Design review of a minibinder against a Burkholderiaceae DUF7665 protein

The starting design is a helical minibinder of 63 residues that rests its first two helices against a DUF7665 domain-containing protein from Burkholderiaceae. All structures and binding outcomes here are computed, and none comes from an assay.

Target sequence, possibly one domain of the protein: MATGVMTPDERAFRGDLRKAPFMLGELEGRWKLESLEWPNALIDVTARDGLPYRLRFDLTNYPAAPPTARLWSRVENAALAPGLFPRSITGSGRVKDVFRTDWMNGTALYLPCDRTALAGHESWLQQMPSKRWQPSVGITHYLELVHELLNCPDYAPPAGA

Starting binder: MLTPEEREINALIREVVDEVRERIRRGGRPYKAAAVYRRLLDRYGDVMTPEERATVRRLIAAV

Predicted complex (target, then binder):
Amino acid sequence: MATGVMTPDERAFRGDLRKAPFMLGELEGRWKLESLEWPNALIDVTARDGLPYRLRFDLTNYPAAPPTARLWSRVENAALAPGLFPRSITGSGRVKDVFRTDWMNGTALYLPCDRTALAGHESWLQQMPSKRWQPSVGITHYLELVHELLNCPDYAPPAGA
Amino acid sequence: MLTPEEREINALIREVVDEVRERIRRGGRPYKAAAVYRRLLDRYGDVMTPEERATVRRLIAAV
Repeated sequence: MATGVMTPDERAFRGDLRKAPFMLGELEGRWKLESLEWPNALIDVTARDGLPYRLRFDLTNYPAAPPTARLWSRVENAALAPGLFPRSITGSGRVKDVFRTDWMNGTALYLPCDRTALAGHESWLQQMPSKRWQPSVGITHYLELVHELLNCPDYAPPAGA
Repeated sequence: MLTPEEREINALIREVVDEVRERIRRGGRPYKAAAVYRRLLDRYGDVMTPEERATVRRLIAAV
């Protein structure tokens, strides 16, 4: 049953959607908010070949807590099949290291800014400080990291694409 | 008279236009500014003044 009052974390997230970095990303076609049913958001991120990849975020306690995200099927509205994950062009590399099918059954991106991935990898905060969650920047930080990855030379689409 | 929310959105639109112009000035890879400006009009034209909409249309034509 809805309370009729938006929680502070949802209010903070919706506020970030109305900031220039997020809006410009959408206007540039780099990402697009497809749905928001708190605490979950579906956001598509466009790879360099034009293929959109949907991320399903859990935004609980945003922005104090980092989000956690997994790949989501745009067609089935369910977890993305492992065969449809973005790949590293040579079989191993940056893209495969983040978009893991073998780790946690693919339920989270293997990134320092991801709440699920950071657990047990707290040394990443020292090793990769530019990739750690930045509450003051918010969702756009996560989206920039994913967009850069899907647009880097190592990116390849799923086999048969 | 614009509401406080509309003034905030209006200031944000100006910031976005300035950033697009900066990316054009920087050069490098082709930047599809016309598409960005057109989407800006499509999504936010209703909180622009007629003069602002005309300015964005001129920016599209100049790209």

The site is mostly helical, with nonpolar side chains flanked by charged ones. On binder helix 1, L12 lies against target R18 and M23, E15 and V16 against target A20, and E19 against target L24. Binder R23 forms a salt bridge with target E28, close to the like charge of target R30, and the binder's loop residue Y31 hydrogen-bonds to the same glutamate. From helix 2, V36, R39, L40 and R43 gather around target L27, while Y44 meets target M23. Each round makes swaps in the binder and is compared with the reference, the best design up to that point.

In round 1, given E19L, predicted binding rises sharply. The glutamate touches only target L24, whereas the leucine lies against target A20, P21 and L24. These are all nonpolar, so the likely benefit is that a hydrophobic side chain covers them without the cost of stripping water from a charge. This variant becomes the reference.

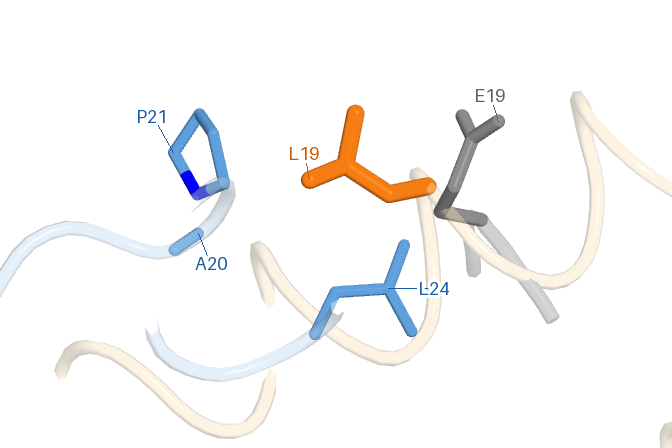
E19L is shown with target A20, P21 and L24, the old side chain in gray, the new in orange and target residues in blue. Dashes in these pictures mark polar contacts in a single prediction; the description keeps to bonds found in a majority of the models.

With E15D+P30R installed in round 2, the design is predicted to be a better binder. Shortening binder residue 15 leaves it only grazing target A20, and binder loop position 30 has no lasting target contact as either proline or arginine. The contacts do not explain the gain, and neither swap can be credited alone. Both are carried forward.

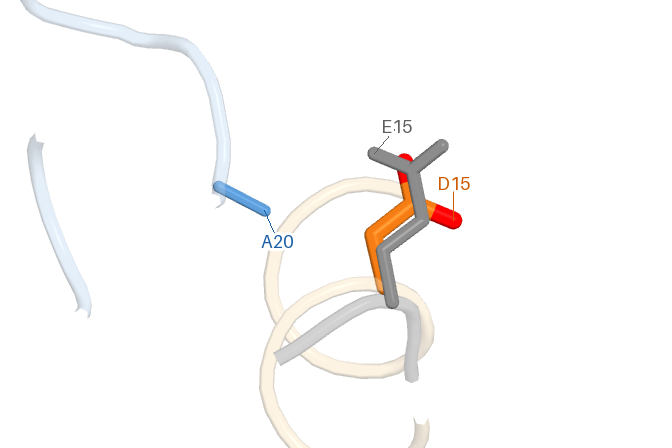
Binder swap E15D is shown beside target A20.

Round 3 tries L19I+Y31L, and the computed result is much weaker binding. Isoleucine loses target P21 and only brushes A20 and L24, perhaps because branching next to the backbone puts its bulk in the wrong place. Leucine at binder position 31 has no hydroxyl to offer target E28 and loses steady contact altogether. Binder R23 also comes away from target L24. Either swap could be responsible, and the reference stands.

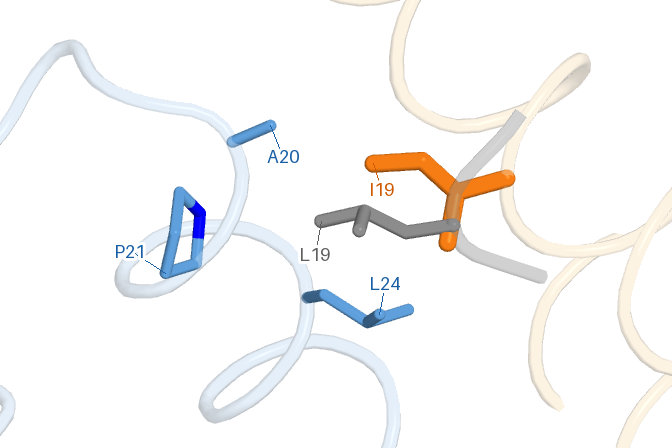
Binder swap L19I is shown with target A20, P21 and L24.

Carrying L12M+L19I+V36L in round 4, the binder is predicted to interact far more weakly than the reference. In the reference, binder L12 covers target R18, K19 and M23, L19 fills its nonpolar patch, and V36 leans on target E28. The variant has no reliable placement, so its contacts cannot be read. All the swaps remain hydrophobic, which suggests that shape matters too. None is kept.

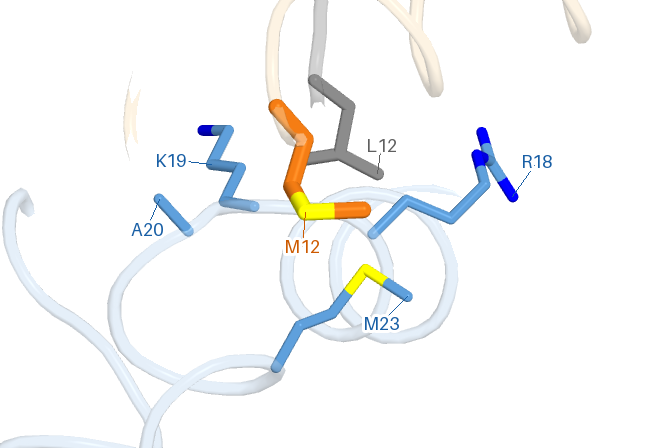
Binder swap L12M is shown with target R18, K19, A20 and M23.

Round 5's Y44F leaves the binder about as sticky toward the target as before, by prediction. Phenylalanine rests on target M23 as tyrosine does, and binder R43 now also touches that methionine. The ring appears to supply the useful contact, with the hydroxyl adding little. The reference keeps Y44.

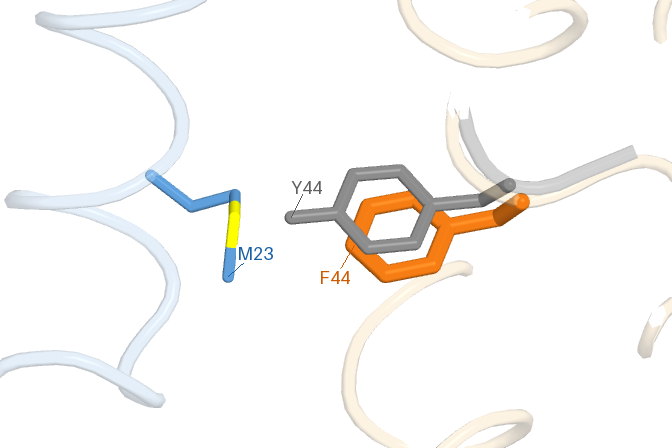
Binder swap Y44F is shown against target M23.

Round 6, L19V+R23G+R43M, brings a large loss of predicted affinity, and no dependable pose emerges. Valine has less reach than the leucine spanning target A20, P21 and L24. Glycine removes the side chain that bridges to target E28 and may loosen helix 1, while methionine cannot replace the salt bridge that binder R43 makes with target E26 in the reference. Any of these could contribute, and all are dropped.

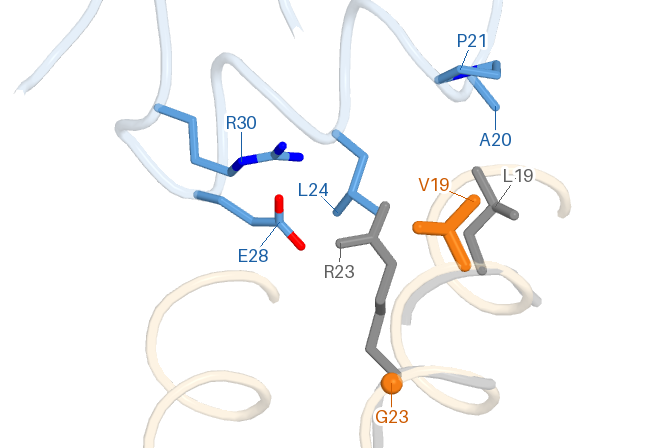
L19V and R23G are shown with target A20, P21, L24, E28 and R30, the variant laid onto the earlier design's pose.

Given R23I+R43E in round 7, modelled binding drops steeply. The two binder arginines pair with target E28 and E26 in the reference. Isoleucine cannot form such a pair, and glutamate would bring a negative charge toward target E26. Poorer charge matching is plausible, but the variant's position is too uncertain to confirm it. The reference is unchanged.

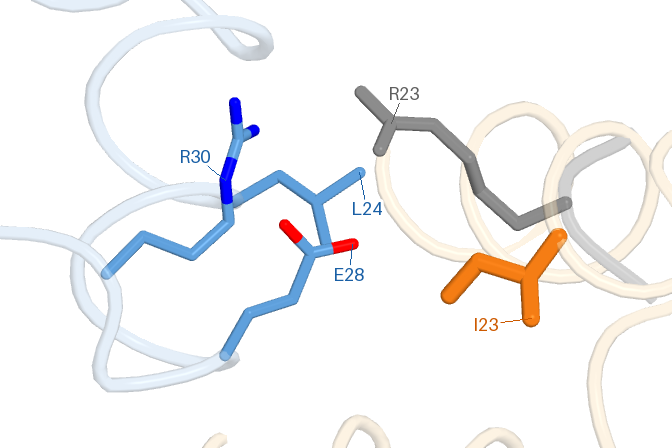
R23I is shown with target L24, E28 and R30, the variant laid onto the earlier design's pose.

With E8L+I9T+R43P in round 8, the design is expected to be a far poorer binder. Binder E8 and I9 only skim target R18 beforehand, while R43 pairs with target E26. Proline removes that charge and may disrupt helix 2, since it lacks a backbone NH. It is a natural suspect, though it is not tested alone and no credible pose results. The swaps are discarded.

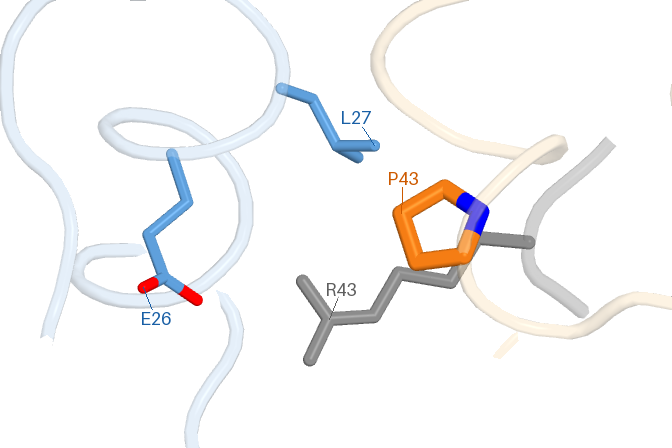
R43P is shown with target E26 and L27, the variant laid onto the earlier design's pose.

For R23E+L40I+R43Y in round 9, the computation gives weaker binding. Glutamate at binder position 23 loses hold of target L24 and E28, and binder Y31 also lets go of E28. I40 still meets target L27, and Y43 trades the salt bridge with target E26 for contact with L27. Binder V20 and V36 pick up target L24, while binder R29 comes near the like-charged target R30. The new packing apparently fails to repay the lost polar contacts, and the reference holds.

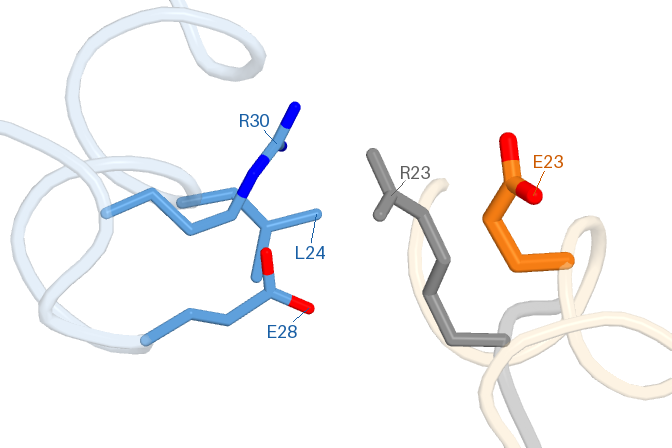
Binder swap R23E is shown with target L24, E28 and R30.

Carrying D15I+L19V+Y31H in round 10, the binder forms a much weaker predicted interaction than the reference. I15 grazes target A20 just as the aspartate does. V19 gives up target A20 and P21 and hardly reaches L24, and the shorter H31 fails to keep tyrosine's hydrogen bond to target E28. Binder R23 is no longer near target R30, but any relief is evidently outweighed. As in round 3, positions 19 and 31 change together, so their effects stay entangled. Nothing is kept.

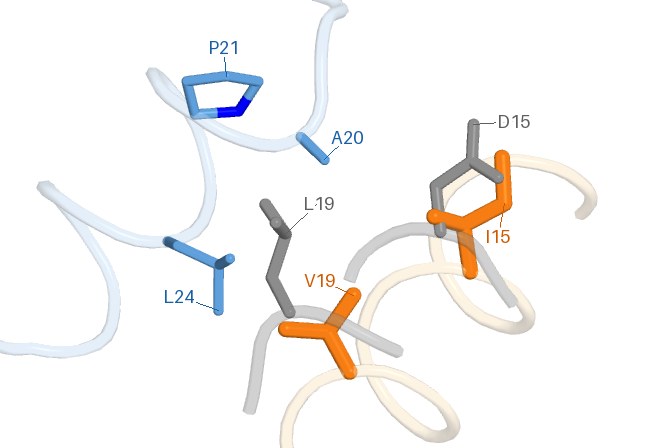
Binder swaps L19V and D15I are shown with target A20, P21 and L24.

In round 11, R39T+R43K+Y44N makes the binder less sticky in the model. T39 still touches target L27 but lacks arginine's hydrogen bond to its backbone. K43 keeps the positive charge yet loses the bridge to target E26, and the small, polar N44 scarcely reaches target M23. Helix 2 seems to lose grip along its length, and the reference stays.

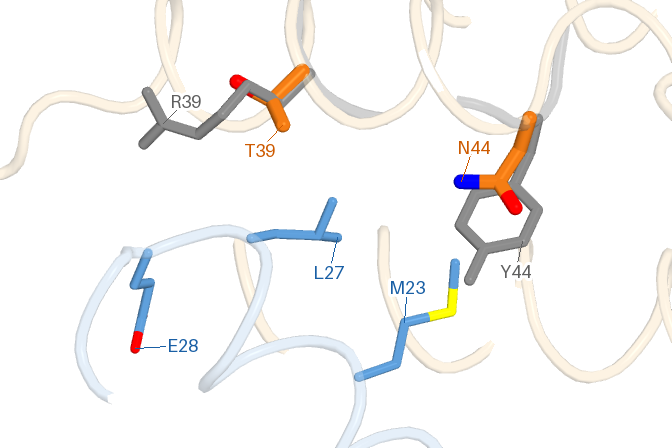
Binder swaps R39T and Y44N are shown with target M23, L27 and E28.

Round 12, R26A+K32D+I60R, yields a gain in predicted affinity. These binder positions lie in helix 1, the following loop and helix 3, and none has a steady target contact before or after. An effect on the binder's fold or charge distribution is possible, but the contacts offer no explanation. All three swaps enter the reference together.

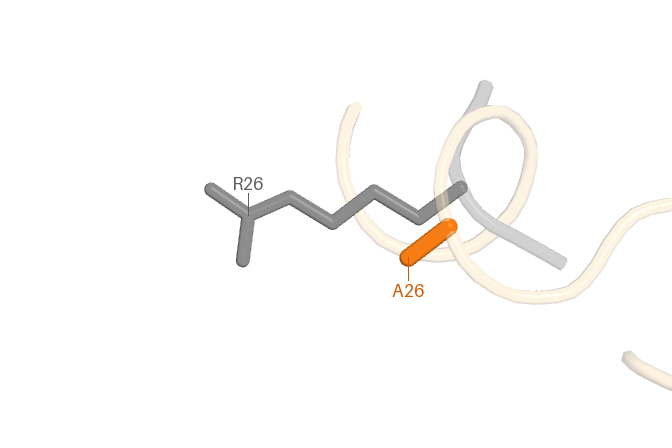
Binder swap R26A is shown, with no target residue close enough to be drawn.

Given I13A+V16W+L19V in round 13, predicted binding falls a long way, and the binder finds no trustworthy pose. In the reference, binder I13 just reaches target M23, and V16 sits against target A20 and M23. Tryptophan may be too bulky for that space, but L19V again shortens a central side chain and could account for the loss itself. The reference remains.

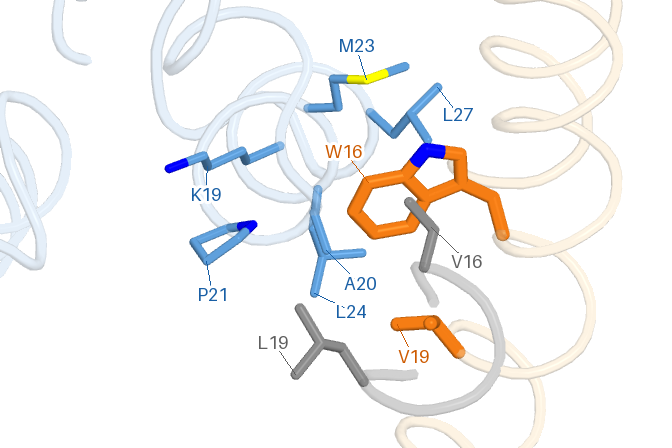
V16W and L19V are shown with target K19, A20, P21, M23, L24 and L27, the variant laid onto the earlier design's pose.

With L12V+V16A+V20S in round 14, the binder is predicted to be markedly inferior. V12 retains leucine's partners, target R18, K19, A20 and M23. A16 makes only glancing contact with target A20, M23 and L24, and binder position 20 stays at the edge of target L24 as serine. The binder keeps L19 here, so thinning the hydrophobic face around it appears costly in its own right. These swaps are set aside.

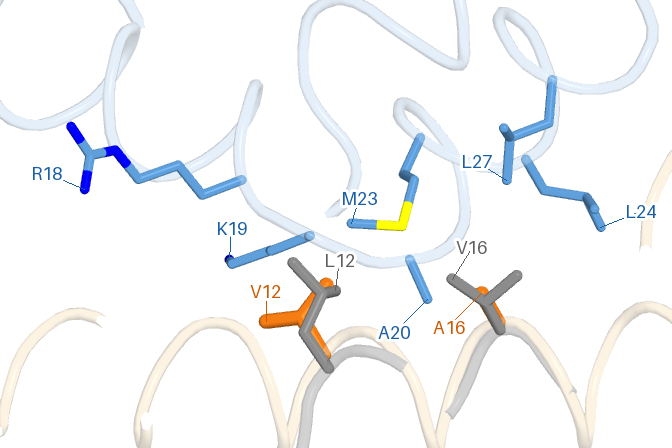
Binder swaps L12V and V16A are shown with target R18, K19, A20, M23, L24 and L27.

Computed binding for E8Y+Y44F in round 15 is essentially unaltered. Binder E8, which forms a salt bridge with target R18 in this reference, gives way to a tyrosine that lies on R18 and hydrogen-bonds to its backbone. F44 stays on target M23, and binder R43 gains a bridge to target E26. Meanwhile binder L12 loses target R18 and K19, and V16 loses target M23. The changes seem to cancel, so the reference is retained.

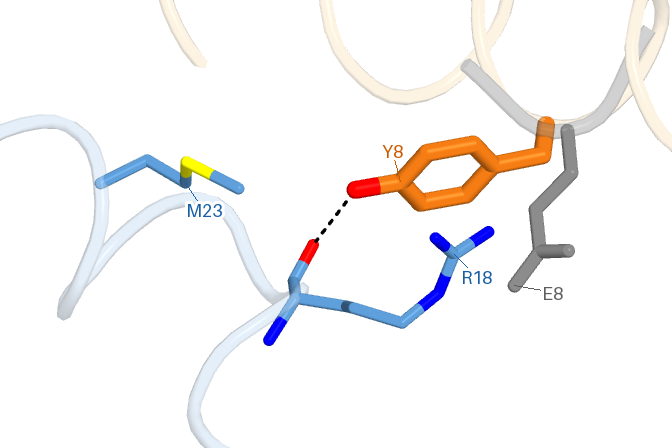
Binder swap E8Y is shown with target R18 and M23.

Carrying R23H+L40N in round 16, the binder is predicted to hold the target far more weakly than the reference does. Histidine is shorter than arginine and mostly neutral, a poor substitute in the bridge to target E28. Asparagine puts a polar amide where binder L40 covers target L27. Both explanations are inferences, since the variant cannot be placed with confidence, and neither swap is kept.

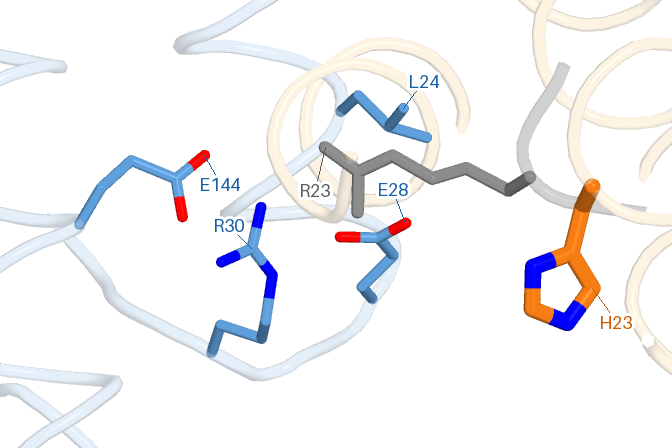
R23H is shown with target L24, E28, R30 and E144, the variant laid onto the earlier design's pose.

The best design overall comes from round 12 and carries E15D+E19L+R26A+P30R+K32D+I60R. It is predicted to bind far better than the start, with a confidently modelled interface.

Final binder: MLTPEEREINALIRDVVDLVRERIRAGGRRYDAAAVYRRLLDRYGDVMTPEERATVRRLRAAV

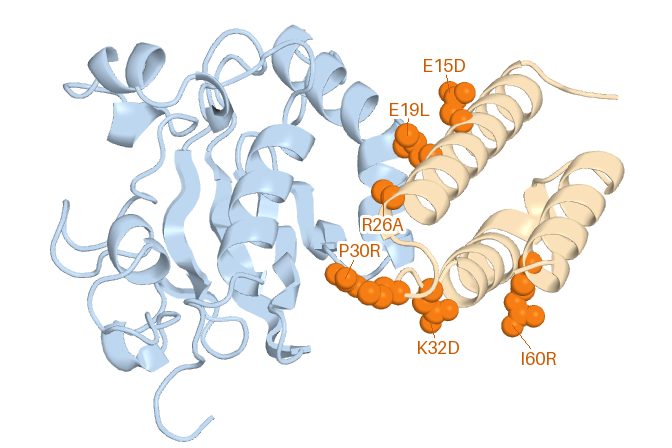
The whole final complex is shown with the target in pale blue, the binder in pale orange and side chains that differ from the start as orange spheres.

The predictions favor a well-fitted hydrophobic face on binder helix 1. The clearest evidence is for leucine at position 19, over target A20, P21 and L24, supported by L12 and V16 against target A20 and M23. On helix 2, they favor keeping L40 on target L27 and an aromatic ring, tyrosine or phenylalanine, at position 44 on target M23.

Around that core, they favor long polar side chains: binder R23 and Y31 for target E28, and R39 and R43 for the backbone of target L27 and E26. Binder position 8 appears to accept glutamate or tyrosine beside target R18. The swaps away from the interface are worth retaining in the groups that were tried, though their benefit is unexplained.

The predictions argue against isoleucine or valine at binder position 19, a much larger or smaller residue at 16, small polar residues at 40 or 44, and replacing R23, Y31 or R43. These cautions all come from combined swaps, so the cost of each one alone remains uncertain.